User: The target is Cmr5, a CRISPR type III-B protein from Kyrpidia.

Target sequence: MQTRQQQWARDVYEKIDRVEKRSREEQKDYGRICVSFPALLHASGLCQAVAFCQAKGSAPGREHFIQFLNDLADTVGVDHSWTVAREADLVQYMRLTQRVMQAATWYKRYAEAILKVQPGED

Starting nanobody, numbered sequentially: QVQLVESGGGLAKPGGSLRLSCVATGTIISSFKAGWYRQAPGKDRELVAEINEEGSTNYADSVKGRFTISRDDAKNAVYLQMSDLKSEDTAVYYCNIRRLPFSGNYPLLLSYWGQGTRVTVSS

Modelled complex:
């Protein structure tokens, strides 16, 4: 019955599978964001969680933050700018936040299972 | 119950060859991506080679040109031909099969590992 969940699980699996082909250091960097993002989203809300990753990803050697945001945006069907997180009205913002949390849970799940990144590895 | 049994490891000299085998029981591997991973003492497990359901392969840079992964779905087996072995190839080698089934409302990743087979390359 859950066609969206199946599509997102497939999409996230393919993205995590591509990350597994990179260096172990890159896998750990990307995986740590995957594992930690649901808690960041829950604690800070969507707009601040995205802004945090955008700020971190502006530094050299931290491109994996932007890569994760781009992948997540592709999964939930928003532009890579994430402008919608700042400009949506309250109802649309809350709906987007719920969709993003659901997708981010697949990223965490597969980062743990495939990349072998454990919770609490910051 | 799904089991993967690796064999073919052992002692080799630099420049030598080994052929690893992984035979699955309890499932049919034709719908799985298969892979070989290795873990040297004190290091993280790393992907060595993989082969998807359609036969497309991917290799770690450190083994490209020296190792060849293959599958025989009729024998329910995956192989790693290792040539031009180097001391850096010393590790325990693990077979993995995985696929993303869709079951119920929440798709679950199926992933199975073998017990490992030791490869030692020493002069």
């Amino acid at each position: 019955m859950q066609t969206r969940q199946q599509q997102w699980a497939r999409d996230v699996y393919e993205k995590i599978d591509r990350v597994e082909k990179r260096s172990r250091e890159e896998q750990k960097d990307y995986g740590r964001i995957c594992v930690s993002f649901p808690a960041l989203l829950h604690a800070s809300g969507l707009c601040q969680a995205v802004a945090f990753c955008q700020a971190k990803g502006s530094a050299p050697g931290r491109e994996h933050f932007i890569q994760f945001l781009n992948d997540l945006a592709d999964t939930v069907g928003v532009d890579h700018s994430w402008t919608v997180a700042r400009e949506a009205d309250l109802v649309q913002y809350m709906r987007l936040t719920q969709r993003v949390m659901q997708a981010a849970t697949w990223y965490k799940r597969y980062a743990e299972a495939i990349l072998k990144v454990q919770p609490g590895e910051d | 119950q799904v089991q993967l049994v690796e064999s073919g490891g052992g002692l080799a000299k630099p420049g030598g060859s080994l052929r690893l085998s992984c035979v699955a029981t309890g499932t049919i591997i034709s719908s799985f991506k298969a892979g070989w991973y290795r873990q040297a003492p004190g290091k993280d497990r790393e992907l060595v080679a993989e082969i998807n359901e359609e036969g497309s392969t991917n290799y770690a840079d450190s083994v490209k040109g020296r190792f060849t992964i293959s599958r025989d779905d009729a024998k329910n087996a995956v192989y790693l031909q290792m040539s031009d072995l180097k001391s850096e190839d010393t590790a325990v080698y693990y077979c993995n099969i995985r696929r993303l089934p869709f079951s119920g409302n929440y798709p679950l990743l199926l992933s199975y590992w073998g017990q490992g087979t030791r490869v030692t390359v020493s002069s």

Reply: All structures and outcomes here are computational predictions, judged at the binding interface rather than measured.

User: What does Arg98Leu + Gly104Tyr do in the binder's CDR3?

Reply: It gives a large predicted loss. Arg98 lies against target Tyr13 and forms a salt bridge with target Glu20, while Gly104 grazes target Gln6. The variant cannot be placed reliably. Losing the charge pair may be responsible, but neither replacement is isolated.

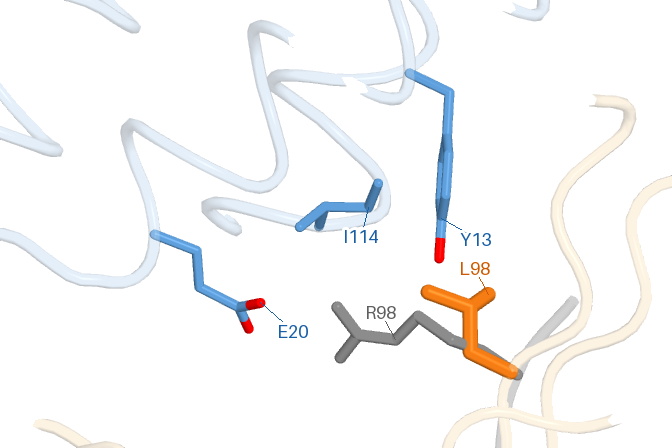
Arg98Leu overlaid on the earlier pose near target Tyr13, Glu20 and Ile114, with the old side chain gray, the new orange and target residues blue. Throughout, dashed lines are the polar contacts of just the one model drawn; only those that persist from model to model count as bonds in the text.

User: And Lys33Thr + Phe102Asp + Tyr106Ala?

Reply: The modelled interaction gets much weaker. Lys33 in CDR1 pairs with target Asp17. In CDR3, Phe102 rests against target Gln6 and Arg10, and Tyr106 brushes target Trp106. With a positive charge and two rings removed together, no dependable arrangement emerges.

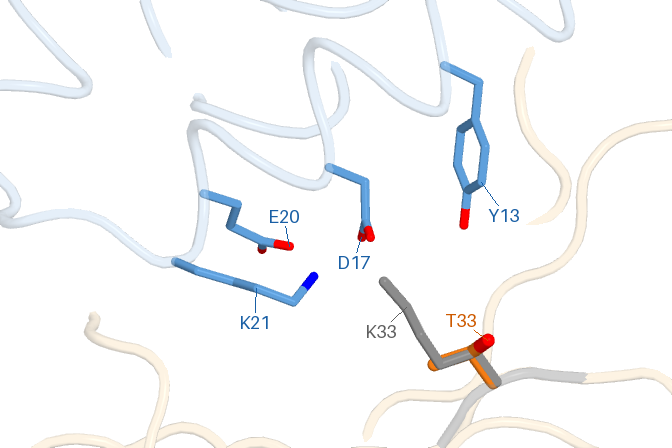
Lys33Thr overlaid on the earlier pose near target Asp17, Glu20 and Lys21.

User: What about Leu100Lys?

Reply: It is far less likely to bind, by the model. This CDR3 leucine sits against target Arg10 and Tyr13. Lysine leaves the docking uncertain, plausibly because it brings positive charge into a nonpolar contact beside an arginine.

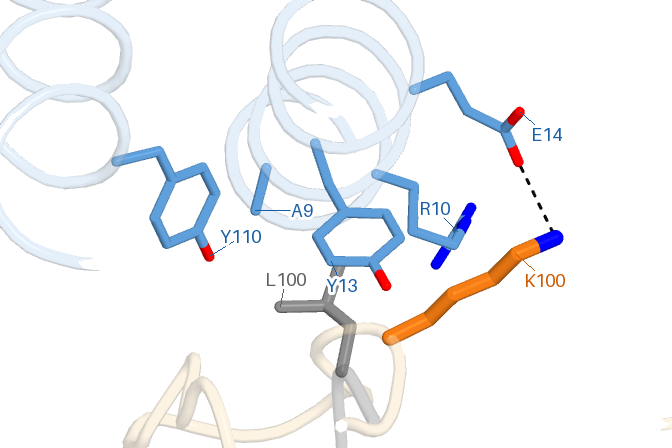
Leu100Lys beside target Arg10, Tyr13 and Glu14.

User: How does Leu100Asn + Pro107Leu fare?

Reply: It is a much poorer predicted binder. Position 100 turns polar, and CDR3 loses a rigid proline that touches target Gln6, Ala9 and Trp106. Either could explain why the variant finds no settled position.

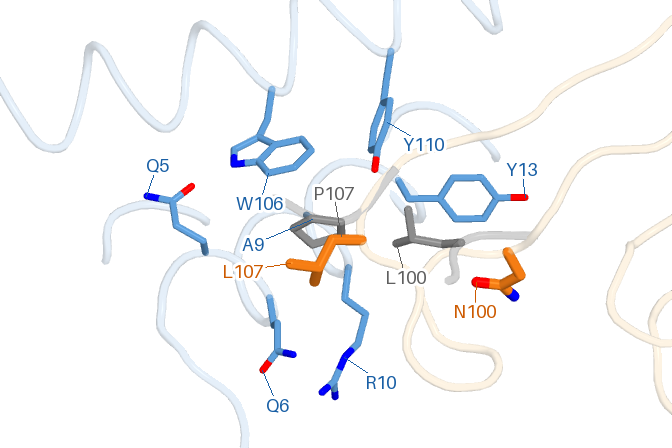
Leu100Asn + Pro107Leu among target Gln6, Ala9, Tyr13 and Trp106.

User: What happens with Leu109Ala?

Reply: The predicted loss is large. Binder Leu109, in CDR3, nestles among target Tyr13, Tyr110 and Ile114. Alanine is probably too short to fill this hydrophobic patch, and no reliable complex is predicted.

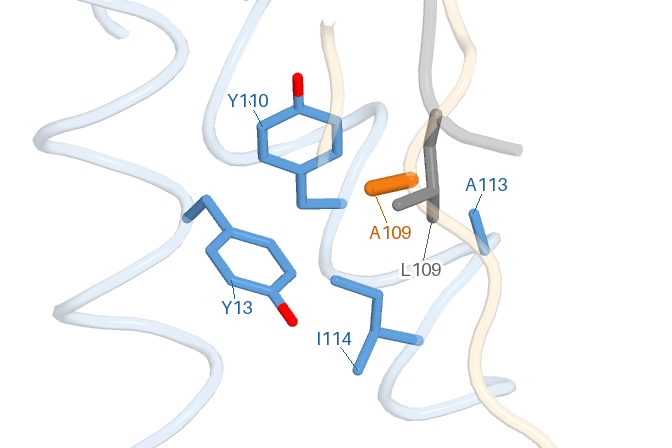
Leu109Ala facing target Tyr13, Tyr110 and Ile114.

User: And Glu50Asp + Tyr106Asp + Leu109Trp?

Reply: The modelled interaction is far weaker. The step shortens CDR2's Glu50, which pairs with target Lys21, puts an acid near target Trp106, and enlarges the binder's Leu109. Tryptophan may crowd the hydrophobic patch, though the new contacts are too uncertain to tell.

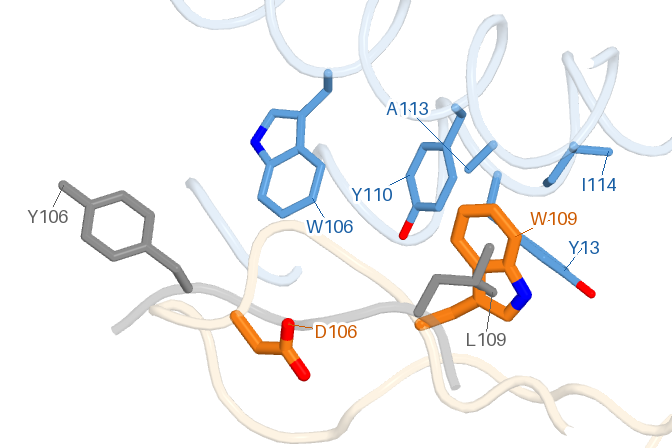
Tyr106Asp + Leu109Trp near target Tyr13, Trp106 and Tyr110.

User: What does Asn58Thr + Leu109Asn give?

Reply: A much poorer predicted binder, so the starting design remains the reference. Asn58 in CDR2 touches target Lys21, and the variant has no trustworthy placement. Given the alanine result, losing the binder's Leu109 is the likelier cause, as polar asparagine should suit that patch poorly.

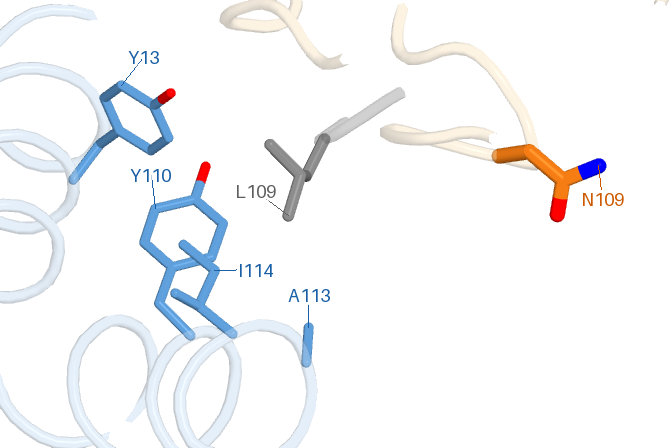
Leu109Asn overlaid on the earlier pose near target Tyr13, Tyr110 and Ile114.

User: What about Arg99Gly + Ser111Asp?

Reply: This is a predicted gain and becomes the reference. Neither original CDR3 residue holds a lasting contact. Now Gly99 grazes target Tyr13, and Asp111 forms a salt bridge with target Lys116. The charge pair may help, as may a more flexible loop, but their effects are not separated.

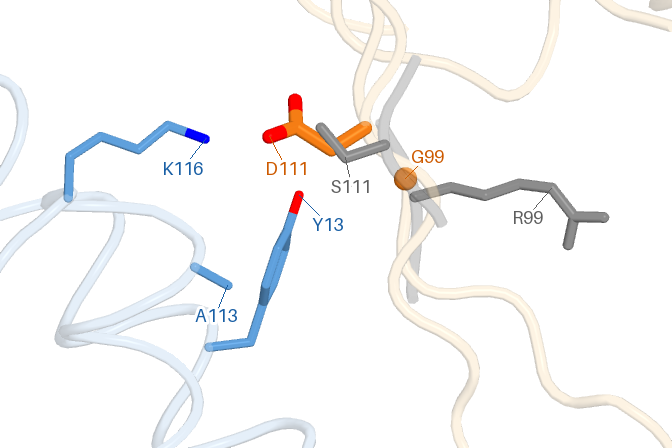
Arg99Gly + Ser111Asp with target Tyr13, Ala113 and Lys116.

User: And Asn58Tyr?

Reply: The modelled interaction gets stronger, and Tyr58 joins the reference. Both side chains touch target Lys21, but the ring probably offers more surface to the lysine's hydrocarbon stem.

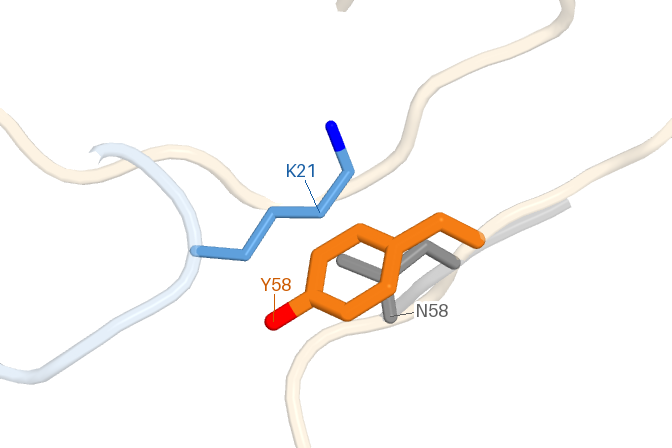
Asn58Tyr beside target Lys21.

User: How does Tyr58Leu + Tyr106Ser + Pro107Ala fare?

Reply: It is far less likely to bind, by the model. Leu58 still meets target Lys21. In this reference, binder Tyr106 touches target Trp106 and hydrogen-bonds to target Arg109, and serine does neither. Ala107 keeps target Trp106 and gains a backbone hydrogen bond to target Tyr110, but loses target Ala9. Contacts with target Thr3 and Gln6 also lapse, so the damage may be cumulative.

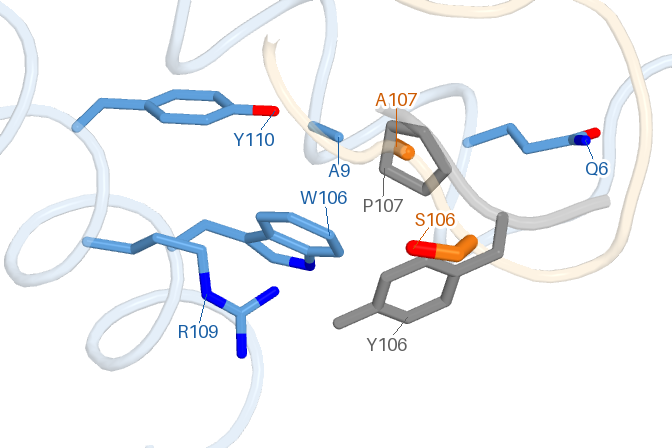
Tyr106Ser + Pro107Ala near target Ala9, Trp106, Arg109 and Tyr110.

User: What follows from Arg98Leu + Leu100Tyr + Asn105His?

Reply: A large predicted loss. Leucine cannot replace Arg98's salt bridge, tyrosine adds bulk where Leu100 meets target Arg10 and Tyr13, and histidine replaces an asparagine hydrogen-bonded to target Gln6. The resulting complex is too uncertain to apportion blame.

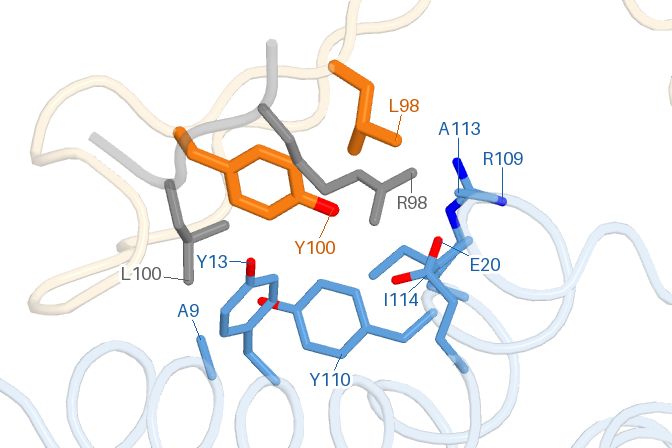
Arg98Leu + Leu100Tyr near target Tyr13, Glu20 and Ile114.

User: What does Glu50Ala do?

Reply: Predicted binding is essentially unchanged, and the reference keeps Glu50. Alanine gives up the salt bridge to target Lys21 but also removes an acid close to target Asp17 and Glu20. Lost attraction and relieved repulsion may roughly cancel.

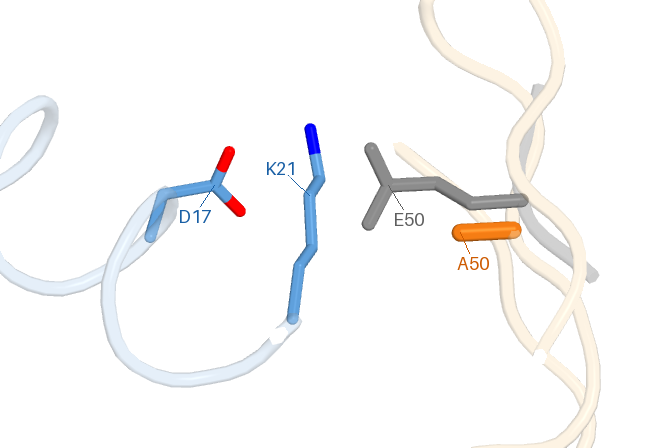
Glu50Ala with target Asp17 and Lys21.

User: And Arg98Val + Leu100Val + Tyr106Phe?

Reply: The modelled interaction gets much weaker. The nanobody shifts, with Val98 touching target Ala113 instead of Tyr13, Glu20 and Ile114. Val100 keeps target Tyr13 but loses Arg10, and Phe106 meets target Gln6 and Trp106 without the hydrogen bond to Arg109. Binder Lys33 switches from target Asp17 to Glu20, which loses its hydrogen bond to binder Tyr37. The replacements together seem to disrupt the polar network.

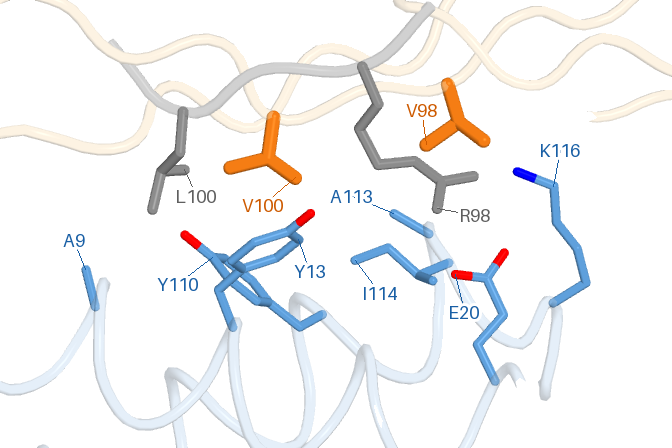
Arg98Val + Leu100Val near target Tyr13, Glu20 and Ala113.

User: What about Ile28Ser + Pro101Tyr + Pro107Val?

Reply: It is a better predicted binder, and all three enter the reference. Positions 28 in CDR1 and 101 in CDR3 make no persistent contact before or after, while Val107 meets target Ala9 and Trp106 as proline does. Target Arg10 gains contact with binder Phe102 but loses a backbone hydrogen bond with Leu100, and binder Asn105 leaves target Thr3. These contacts do not clearly explain the gain.

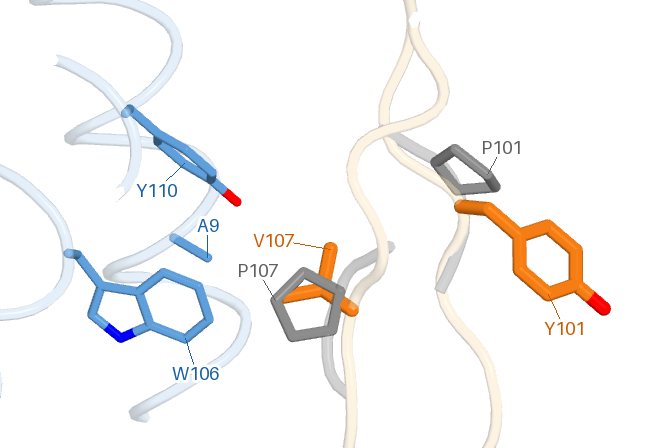
Pro101Tyr + Pro107Val with target Ala9, Trp106 and Tyr110.

User: How does Lys33Trp fare?

Reply: It brings a large predicted loss. Tryptophan still touches target Asp17 but cannot form lysine's salt bridge. That pairing apparently outweighs any repulsion between the binder's lysine and nearby target Lys21.

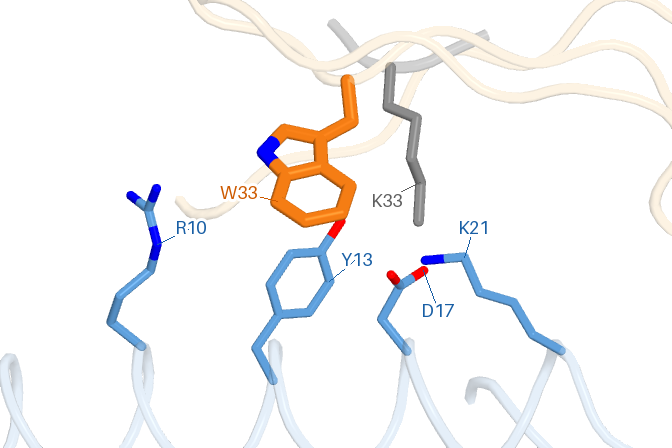
Lys33Trp near target Tyr13, Asp17 and Lys21.

User: And Glu54Lys + Tyr106Asp + Val107Ala?

Reply: It is about as likely to bind, by the model, so the reference stands. Position 54 in CDR2 has no stable contact either way. Asp106 trades a glancing touch on target Gln6 for a salt bridge with target Arg109. Ala107 loses target Ala9 but adds a backbone hydrogen bond to target Tyr110, which now touches binder Leu100 instead of Leu109. These exchanges may offset one another.

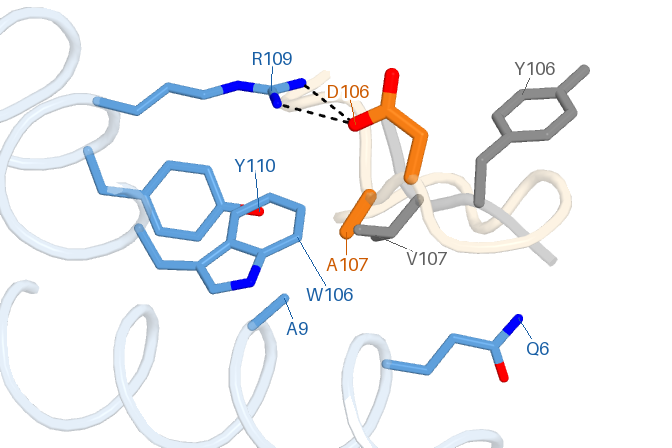
Tyr106Asp + Val107Ala near target Ala9, Trp106, Arg109 and Tyr110.

User: Which design is best overall, and what does this target want?

Reply: The best carries Ile28Ser + Asn58Tyr + Arg99Gly + Pro101Tyr + Pro107Val + Ser111Asp. It is a far better predicted binder than the start, with a confidently modelled interface.

Its sequence: QVQLVESGGGLAKPGGSLRLSCVATGTSISSFKAGWYRQAPGKDRELVAEINEEGSTYYADSVKGRFTISRDDAKNAVYLQMSDLKSEDTAVYYCNIRGLYFSGNYVLLLDYWGQGTRVTVSS

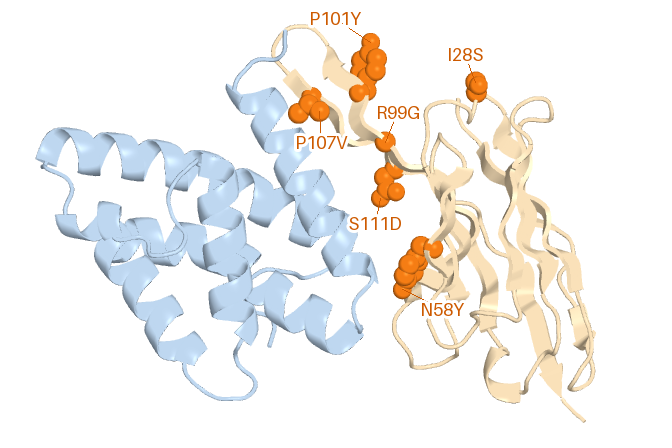
The whole final complex, with the target pale blue, the binder pale orange and side chains that differ from the start as orange spheres.

The predictions favor a hydrophobic CDR3 against the target's helices. Binder Leu100 covers target Arg10 and Tyr13, and binder Leu109 covers target Tyr13, Tyr110 and Ile114. The binder's Phe102 and Val107 extend this surface, though neither is tested alone.

They also favor positive binder residues facing the target's acids: Lys33 for Asp17 and, judging only from combined replacements, Arg98 for Glu20. Tyrosine at binder position 58 suits target Lys21, whose backbone it also hydrogen-bonds in the final design. In the binder's framework, Tyr37 meets target Glu20, and Asp44 pairs with target Arg24 and Lys28, but neither is varied. Binder Glu50 appears dispensable, and Asp111's salt bridge is not among the final contacts, so its role is uncertain.

The predictions argue against putting lysine at binder position 100, shrinking Leu109 or removing Lys33's charge. Less directly, they also disfavor replacing Arg98 with a nonpolar residue, or either leucine with a polar or bulky aromatic one.